User: What surface does this nanobody cover on its target, a glyoxalase-like domain protein from Sphingomonadaceae?

Target: MLDYSKVFHTGVLVPDLDEAMAFYARTLGLKFAEPFTLEAFPVWTPEAGLKTITNRFTISCEGPVRLELQQGEAGSFFDAAASRGDHVGLWVDEVAGTVDDLTAQGWSVIAAGAAPEERWGPFAYVRPAGGGMVVELASSMLRPAFERWWQGGPLTLD

Starting binder: QVQLQESGGGLVQPGGSLTLSCAASGYSSDINGMGWFRQAPGKENEGVAAILRRTGRTTYADSVKGRFTISRDNAKDTVYLRMNSLKPEDTAIYYCASAFGFGLGQGLLAYWGQGTQVTVSS

Reply: It covers a hydrophobic patch formed by the target's Pro122, Met141, Leu142, Leu155 and Leu157, mainly with CDR3. Alongside, CDR1 reaches Val95, Ser139 and Met141, while CDR1 and CDR2 meet Glu118. Numbering is sequential along each chain, rather than by an antibody scheme. All structures and binding effects here are computed predictions, not measurements.

User: Identify the impact of mutating the binder's leucine 109 to phenylalanine.

Reply: Predicted binding strength falls sharply. In CDR3, Leu109 rests against the target's Leu155 and Leu157. The variant cannot be placed reliably on the target, so its contacts are unknown, though a rigid ring may fit poorly where a branched side chain sits.

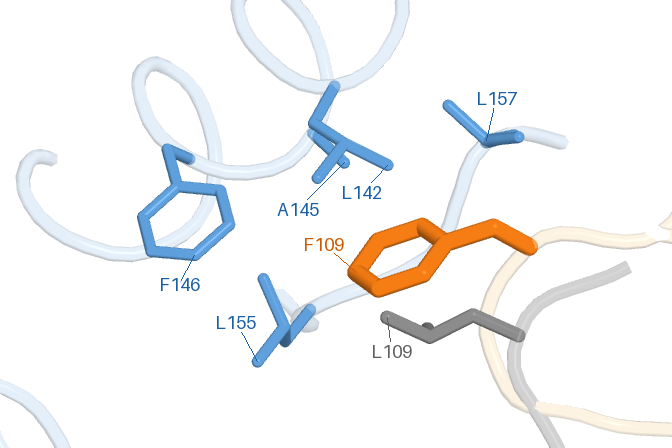
Leucine 109 to phenylalanine near the target's Leu142, Leu155 and Leu157, with the old side chain gray, the new one orange and target residues blue. Each close-up shows one of several predicted models, with close polar atoms joined by dashes; the description keeps to bonds found in a majority of the models.

User: Does glycine 107 to tyrosine give the target a stronger partner than the baseline, the best design so far?

Reply: No, a roughly equivalent one is predicted. Gly107 in CDR3 only grazes the target's Phe36 and Leu38, and tyrosine finds no lasting contact. The starting design stays.

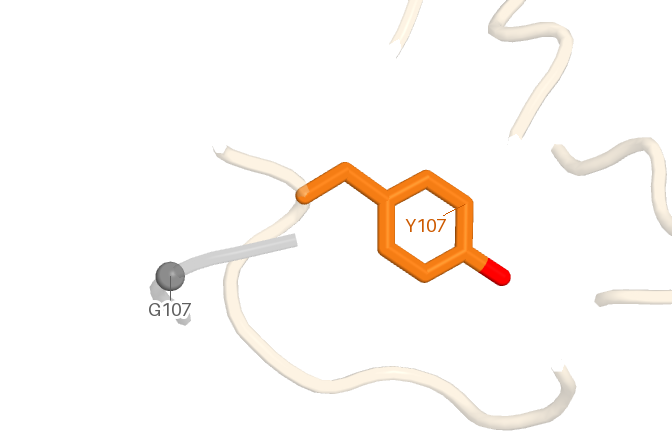
Glycine 107 to tyrosine, with the old binder overlaid on the new pose and no target residue near enough to draw.

User: Were the binder to carry isoleucine 31 to leucine and tyrosine 111 to asparagine, how would it fare?

Reply: Likely worse than the baseline. Ile31 in CDR1 and Tyr111 in CDR3 both lie against the target's Met141, and Tyr111 also meets Leu157. The variant's pose is too uncertain to read. Losing the aromatic ring could cost hydrophobic packing, but either mutation might be responsible.

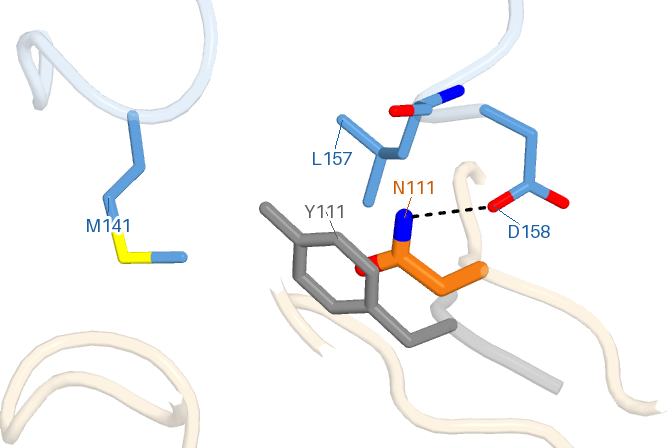
Tyrosine 111 to asparagine beside the target's Met141, Leu157 and Asp158.

User: What impact does arginine 54 to glycine have?

Reply: Predicted binding is essentially unaffected. Arg54 in CDR2 hydrogen-bonds to the backbone of the target's Glu118 and leans on Glu118 and Arg119. Glycine makes only a backbone hydrogen bond to Glu118. Removing a positive charge near Arg119 may offset the lost packing. Arg54 stays.

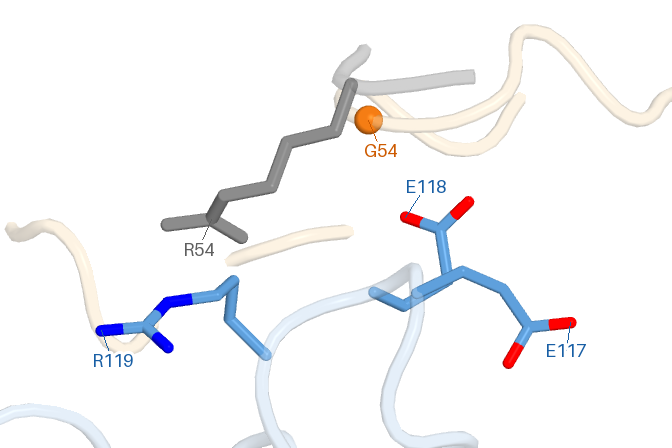
Arginine 54 to glycine beside the target's Glu117, Glu118 and Arg119.

User: Do asparagine 32 to glycine and leucine 52 to methionine make a stronger partner?

Reply: No, a comparable one in the model. CDR1 loses the hydrogen bond from Asn32 to the target's Glu118, while Met52 in CDR2 sits against Glu118 as leucine does. That bond seems dispensable, unless methionine compensates. Neither mutation is kept.

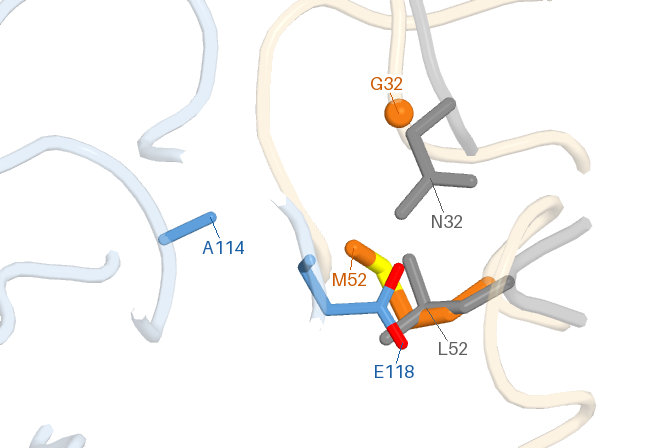
Asparagine 32 to glycine and leucine 52 to methionine near the target's Ala114 and Glu118.

User: How would the binder fare with aspartate 30 to tyrosine?

Reply: Likely worse than the baseline. Asp30 in CDR1 fits against the target's Val95 and Ser139, hydrogen-bonding to Ser139 and the Val95 backbone. Tyrosine keeps a bond to Ser139 but lies on Gly121, Pro122 and Met141, and the pose shifts.

The binder picks up contacts with the target's Phe41, Pro42 and Thr52, yet Ile31 leaves Met141, and Asn32 and Leu52 leave Glu118. A short hydrogen-bond acceptor appears to hold the binder in position better than a bulky ring.

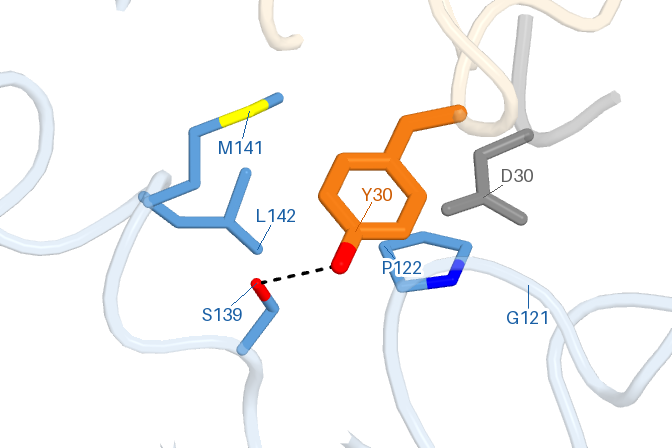
Aspartate 30 to tyrosine near the target's Pro122, Ser139 and Met141, with the old binder overlaid on the new pose.

User: Identify the impact of asparagine 32 to proline.

Reply: Predicted binding strength increases, and this becomes the baseline. Proline gives up the hydrogen bond to the target's Glu118 and just brushes Ala114, Glu118 and Pro122, while the binder's Arg54 gains a backbone hydrogen bond to Glu118. Proline restricts the backbone and may steady CDR1, which would fit the lack of gain in the variant with flexible glycine here.

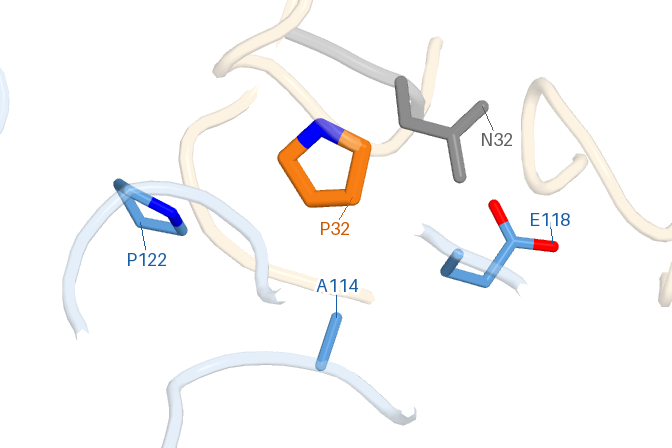
Asparagine 32 to proline near the target's Ala114, Glu118 and Pro122.

User: Does glycine 101 to phenylalanine give the target a stronger partner?

Reply: Yes, a stronger one is predicted. Gly101 in CDR3 hardly reaches the target's Pro42, whereas phenylalanine nestles against Leu38, Phe41, Pro42, Pro122 and Phe123. The ring probably fills a hydrophobic space that glycine leaves open. The binder's Ser29 also gains a hydrogen bond to Glu94. Phe101 joins Pro32 in the baseline.

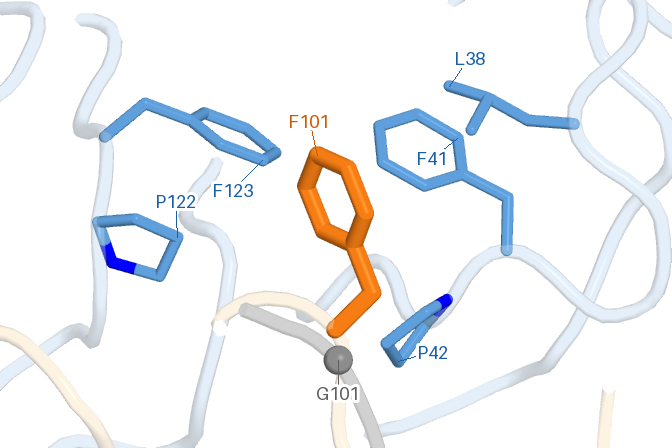
Glycine 101 to phenylalanine among the target's Leu38, Phe41, Pro42, Pro122 and Phe123.

User: Were the binder to carry leucine 108 to glycine, how would it compare?

Reply: Likely on par with the baseline. Leu108 in CDR3 has no consistent target contact, and glycine only skims the target's Leu155, Thr156 and Leu157, so there seems little to lose. Leucine stays.

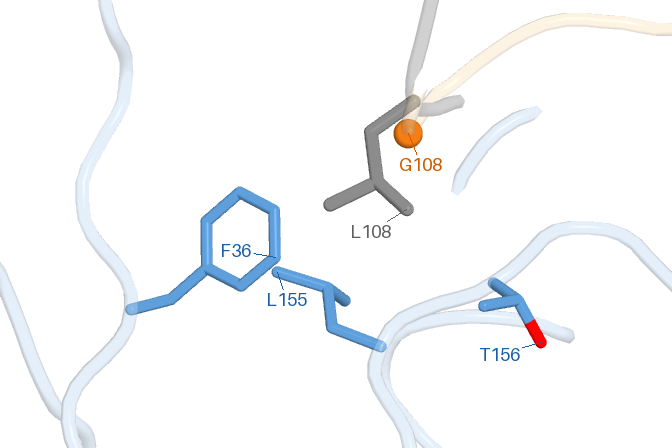
Leucine 108 to glycine near the target's Phe36, Leu155 and Thr156.

User: What is the impact of serine 28 to asparagine together with glutamine 106 to asparagine?

Reply: Computed binding strength increases, and both are carried forward. The mutated residues explain little. In CDR1, Ser28 rests on the target's Met141, while Asn28 merely grazes Asp93 and Met141. In CDR3, position 106 loses its faint touch on Glu39.

Elsewhere, the binder's Pro32 settles onto Ala114 and Gly121, and Arg54 hydrogen-bonds to the Glu117 backbone, though Ser29 loses its bond to Glu94. The benefit may be indirect, and neither mutation can be credited alone.

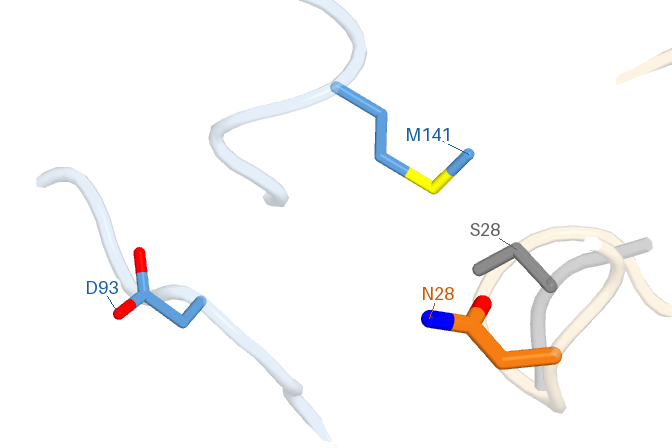
Serine 28 to asparagine beside the target's Asp93 and Met141.

User: On this baseline, does leucine 109 to phenylalanine make a stronger partner?

Reply: No, a weaker one is predicted. Leu109 now contacts the target's Leu142 and Leu155. Phenylalanine keeps both and adds Leu38, but the binder's Phe101 loses Leu38, and Arg54 loses its bond to Glu117. The ring may disturb the fit of the rest of the interface.

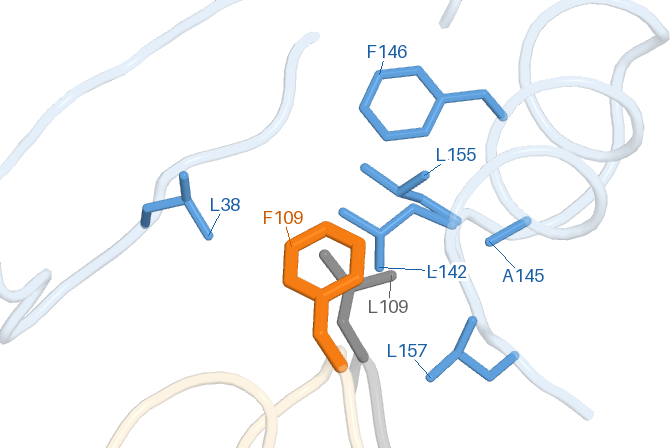
Leucine 109 to phenylalanine among the target's Leu38, Leu142, Leu155 and Leu157.

User: How would glycine 105 to lysine with leucine 108 to glycine fare?

Reply: Likely level with the baseline. In CDR3, Lys105 reaches the target's Ala40, where glycine has no stable contact, but Gly108 gives up the contact Leu108 now makes with Phe36. The binder's Pro32 also leaves Gly121, and Arg54 loses its Glu117 bond. Gains and losses may cancel, and neither mutation is kept.

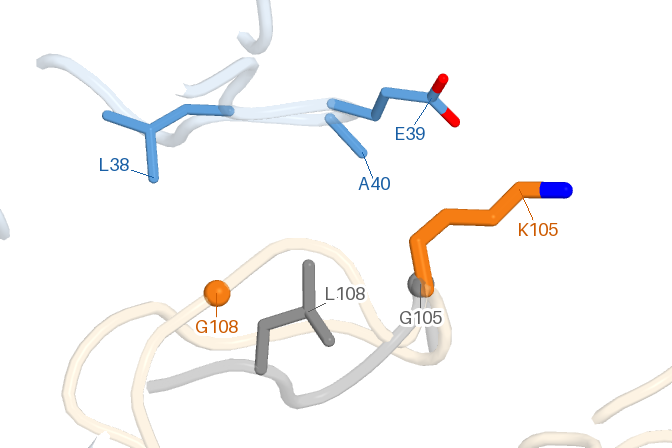
Glycine 105 to lysine and leucine 108 to glycine near the target's Leu38, Glu39 and Ala40, with the old binder overlaid on the new pose.

User: Identify the impact of alanine 99 to leucine with glycine 105 to lysine.

Reply: Predicted binding strength increases, so both enter the baseline. Position 99 in CDR3 has no persistent target contact with either side chain, and Lys105 only brushes the target's Ala40. The binder's Ser29 gains Arg119, while Phe101 loses Leu38. These contacts do not explain the gain. Leu99 might support the loop internally, but it is never tested alone.

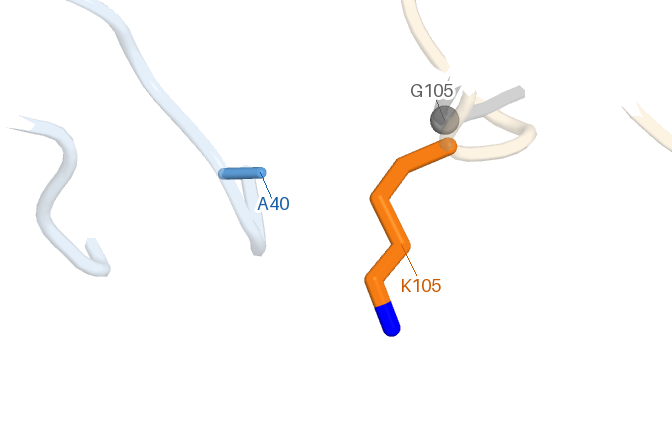
Glycine 105 to lysine beside the target's Ala40.

User: Does leucine 109 to tyrosine give the target a stronger partner?

Reply: No, the modelled partner is weaker. Leu109 here rests on the target's Leu155. Tyrosine adds Leu38 and Leu142, and the binder's Tyr111 gains Met141, so the contacts alone do not account for the drop. Together with the phenylalanine variants, this suggests the site suits leucine's shape better than an aromatic ring.

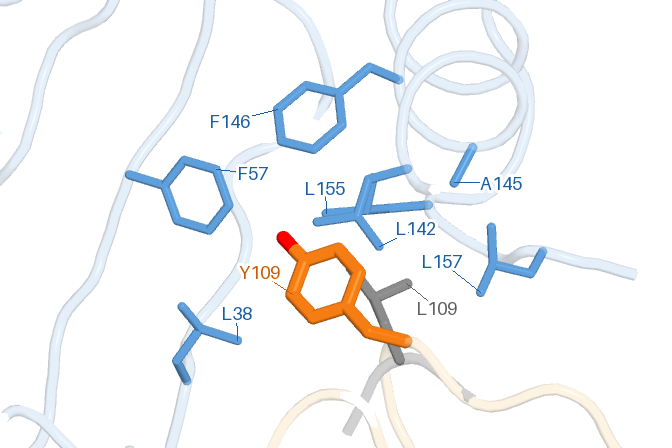
Leucine 109 to tyrosine among the target's Leu38, Leu142, Leu155 and Leu157.

User: Were the binder to carry glycine 107 to serine, how would it fare?

Reply: Likely on par with the baseline. Gly107 now has no firm target contact, and serine lightly touches the target's Phe36, Thr37, Leu38 and Glu39, while the binder's Ser29 loses Arg119. As with tyrosine, this position seems tolerant but unproductive. Glycine stays.

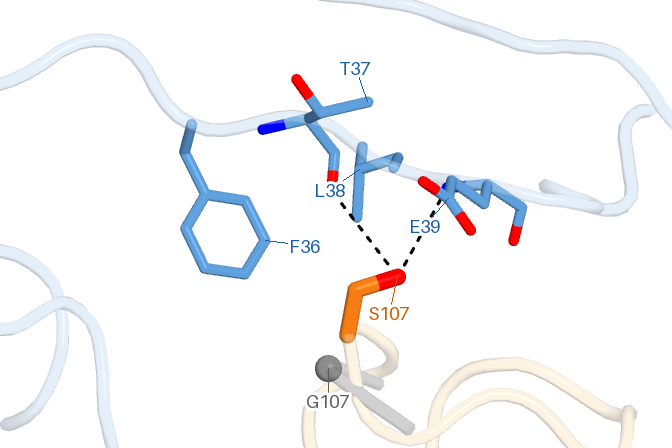
Glycine 107 to serine near the target's Phe36, Thr37, Leu38 and Glu39.

User: Which design is best overall?

Reply: The one carrying Asn28, Pro32, Leu99, Phe101, Lys105 and Asn106. It is predicted to bind far better than the start, with a confidently modelled interface.

Final binder: QVQLQESGGGLVQPGGSLTLSCAASGYNSDIPGMGWFRQAPGKENEGVAAILRRTGRTTYADSVKGRFTISRDNAKDTVYLRMNSLKPEDTAIYYCASLFFFGLKNGLLAYWGQGTQVTVSS

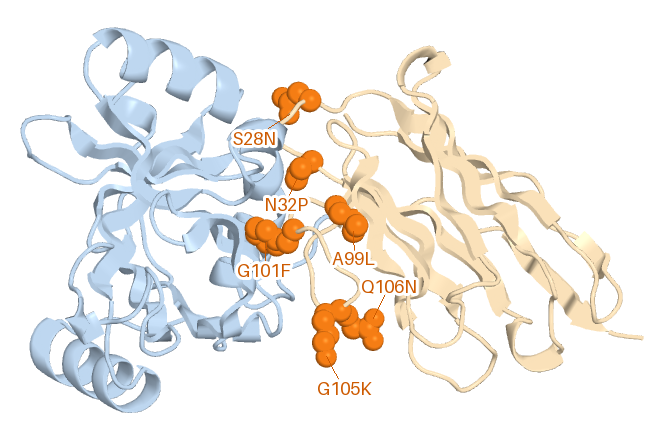
The final complex, with the target pale blue, the binder pale orange and side chains that differ from the start as orange spheres.

User: What does this target want from a binder?

Reply: The predictions favor a hydrophobic CDR3. The binder's Phe101 supplies a ring for the target's Phe41, Pro42, Pro122 and Phe123. Phe100, never varied, covers Pro122, Met141, Leu142 and Leu157. Leu109 offers a branched side chain to Leu155, and Tyr111 lies on Leu157 while hydrogen-bonding to the Met141 backbone.

In CDR1, they favor a short acceptor, Asp30, for the target's Ser139 and Val95 backbone, and rigid Pro32 against Ala114 and Gly121, with Ile31 retained on Met141. In CDR2, Leu52, Arg54 and Thr55 hold the stretch from Glu117 to Arg119, although the arginine side chain appears optional.

They disfavor aromatic rings at binder position 109, tyrosine at 30, and pairing Leu31 with Asn111. Positions 107 and 108 offer no predicted gain in these variants, while Asn28 with Asn106 and Leu99 with Lys105 are supported only as pairs.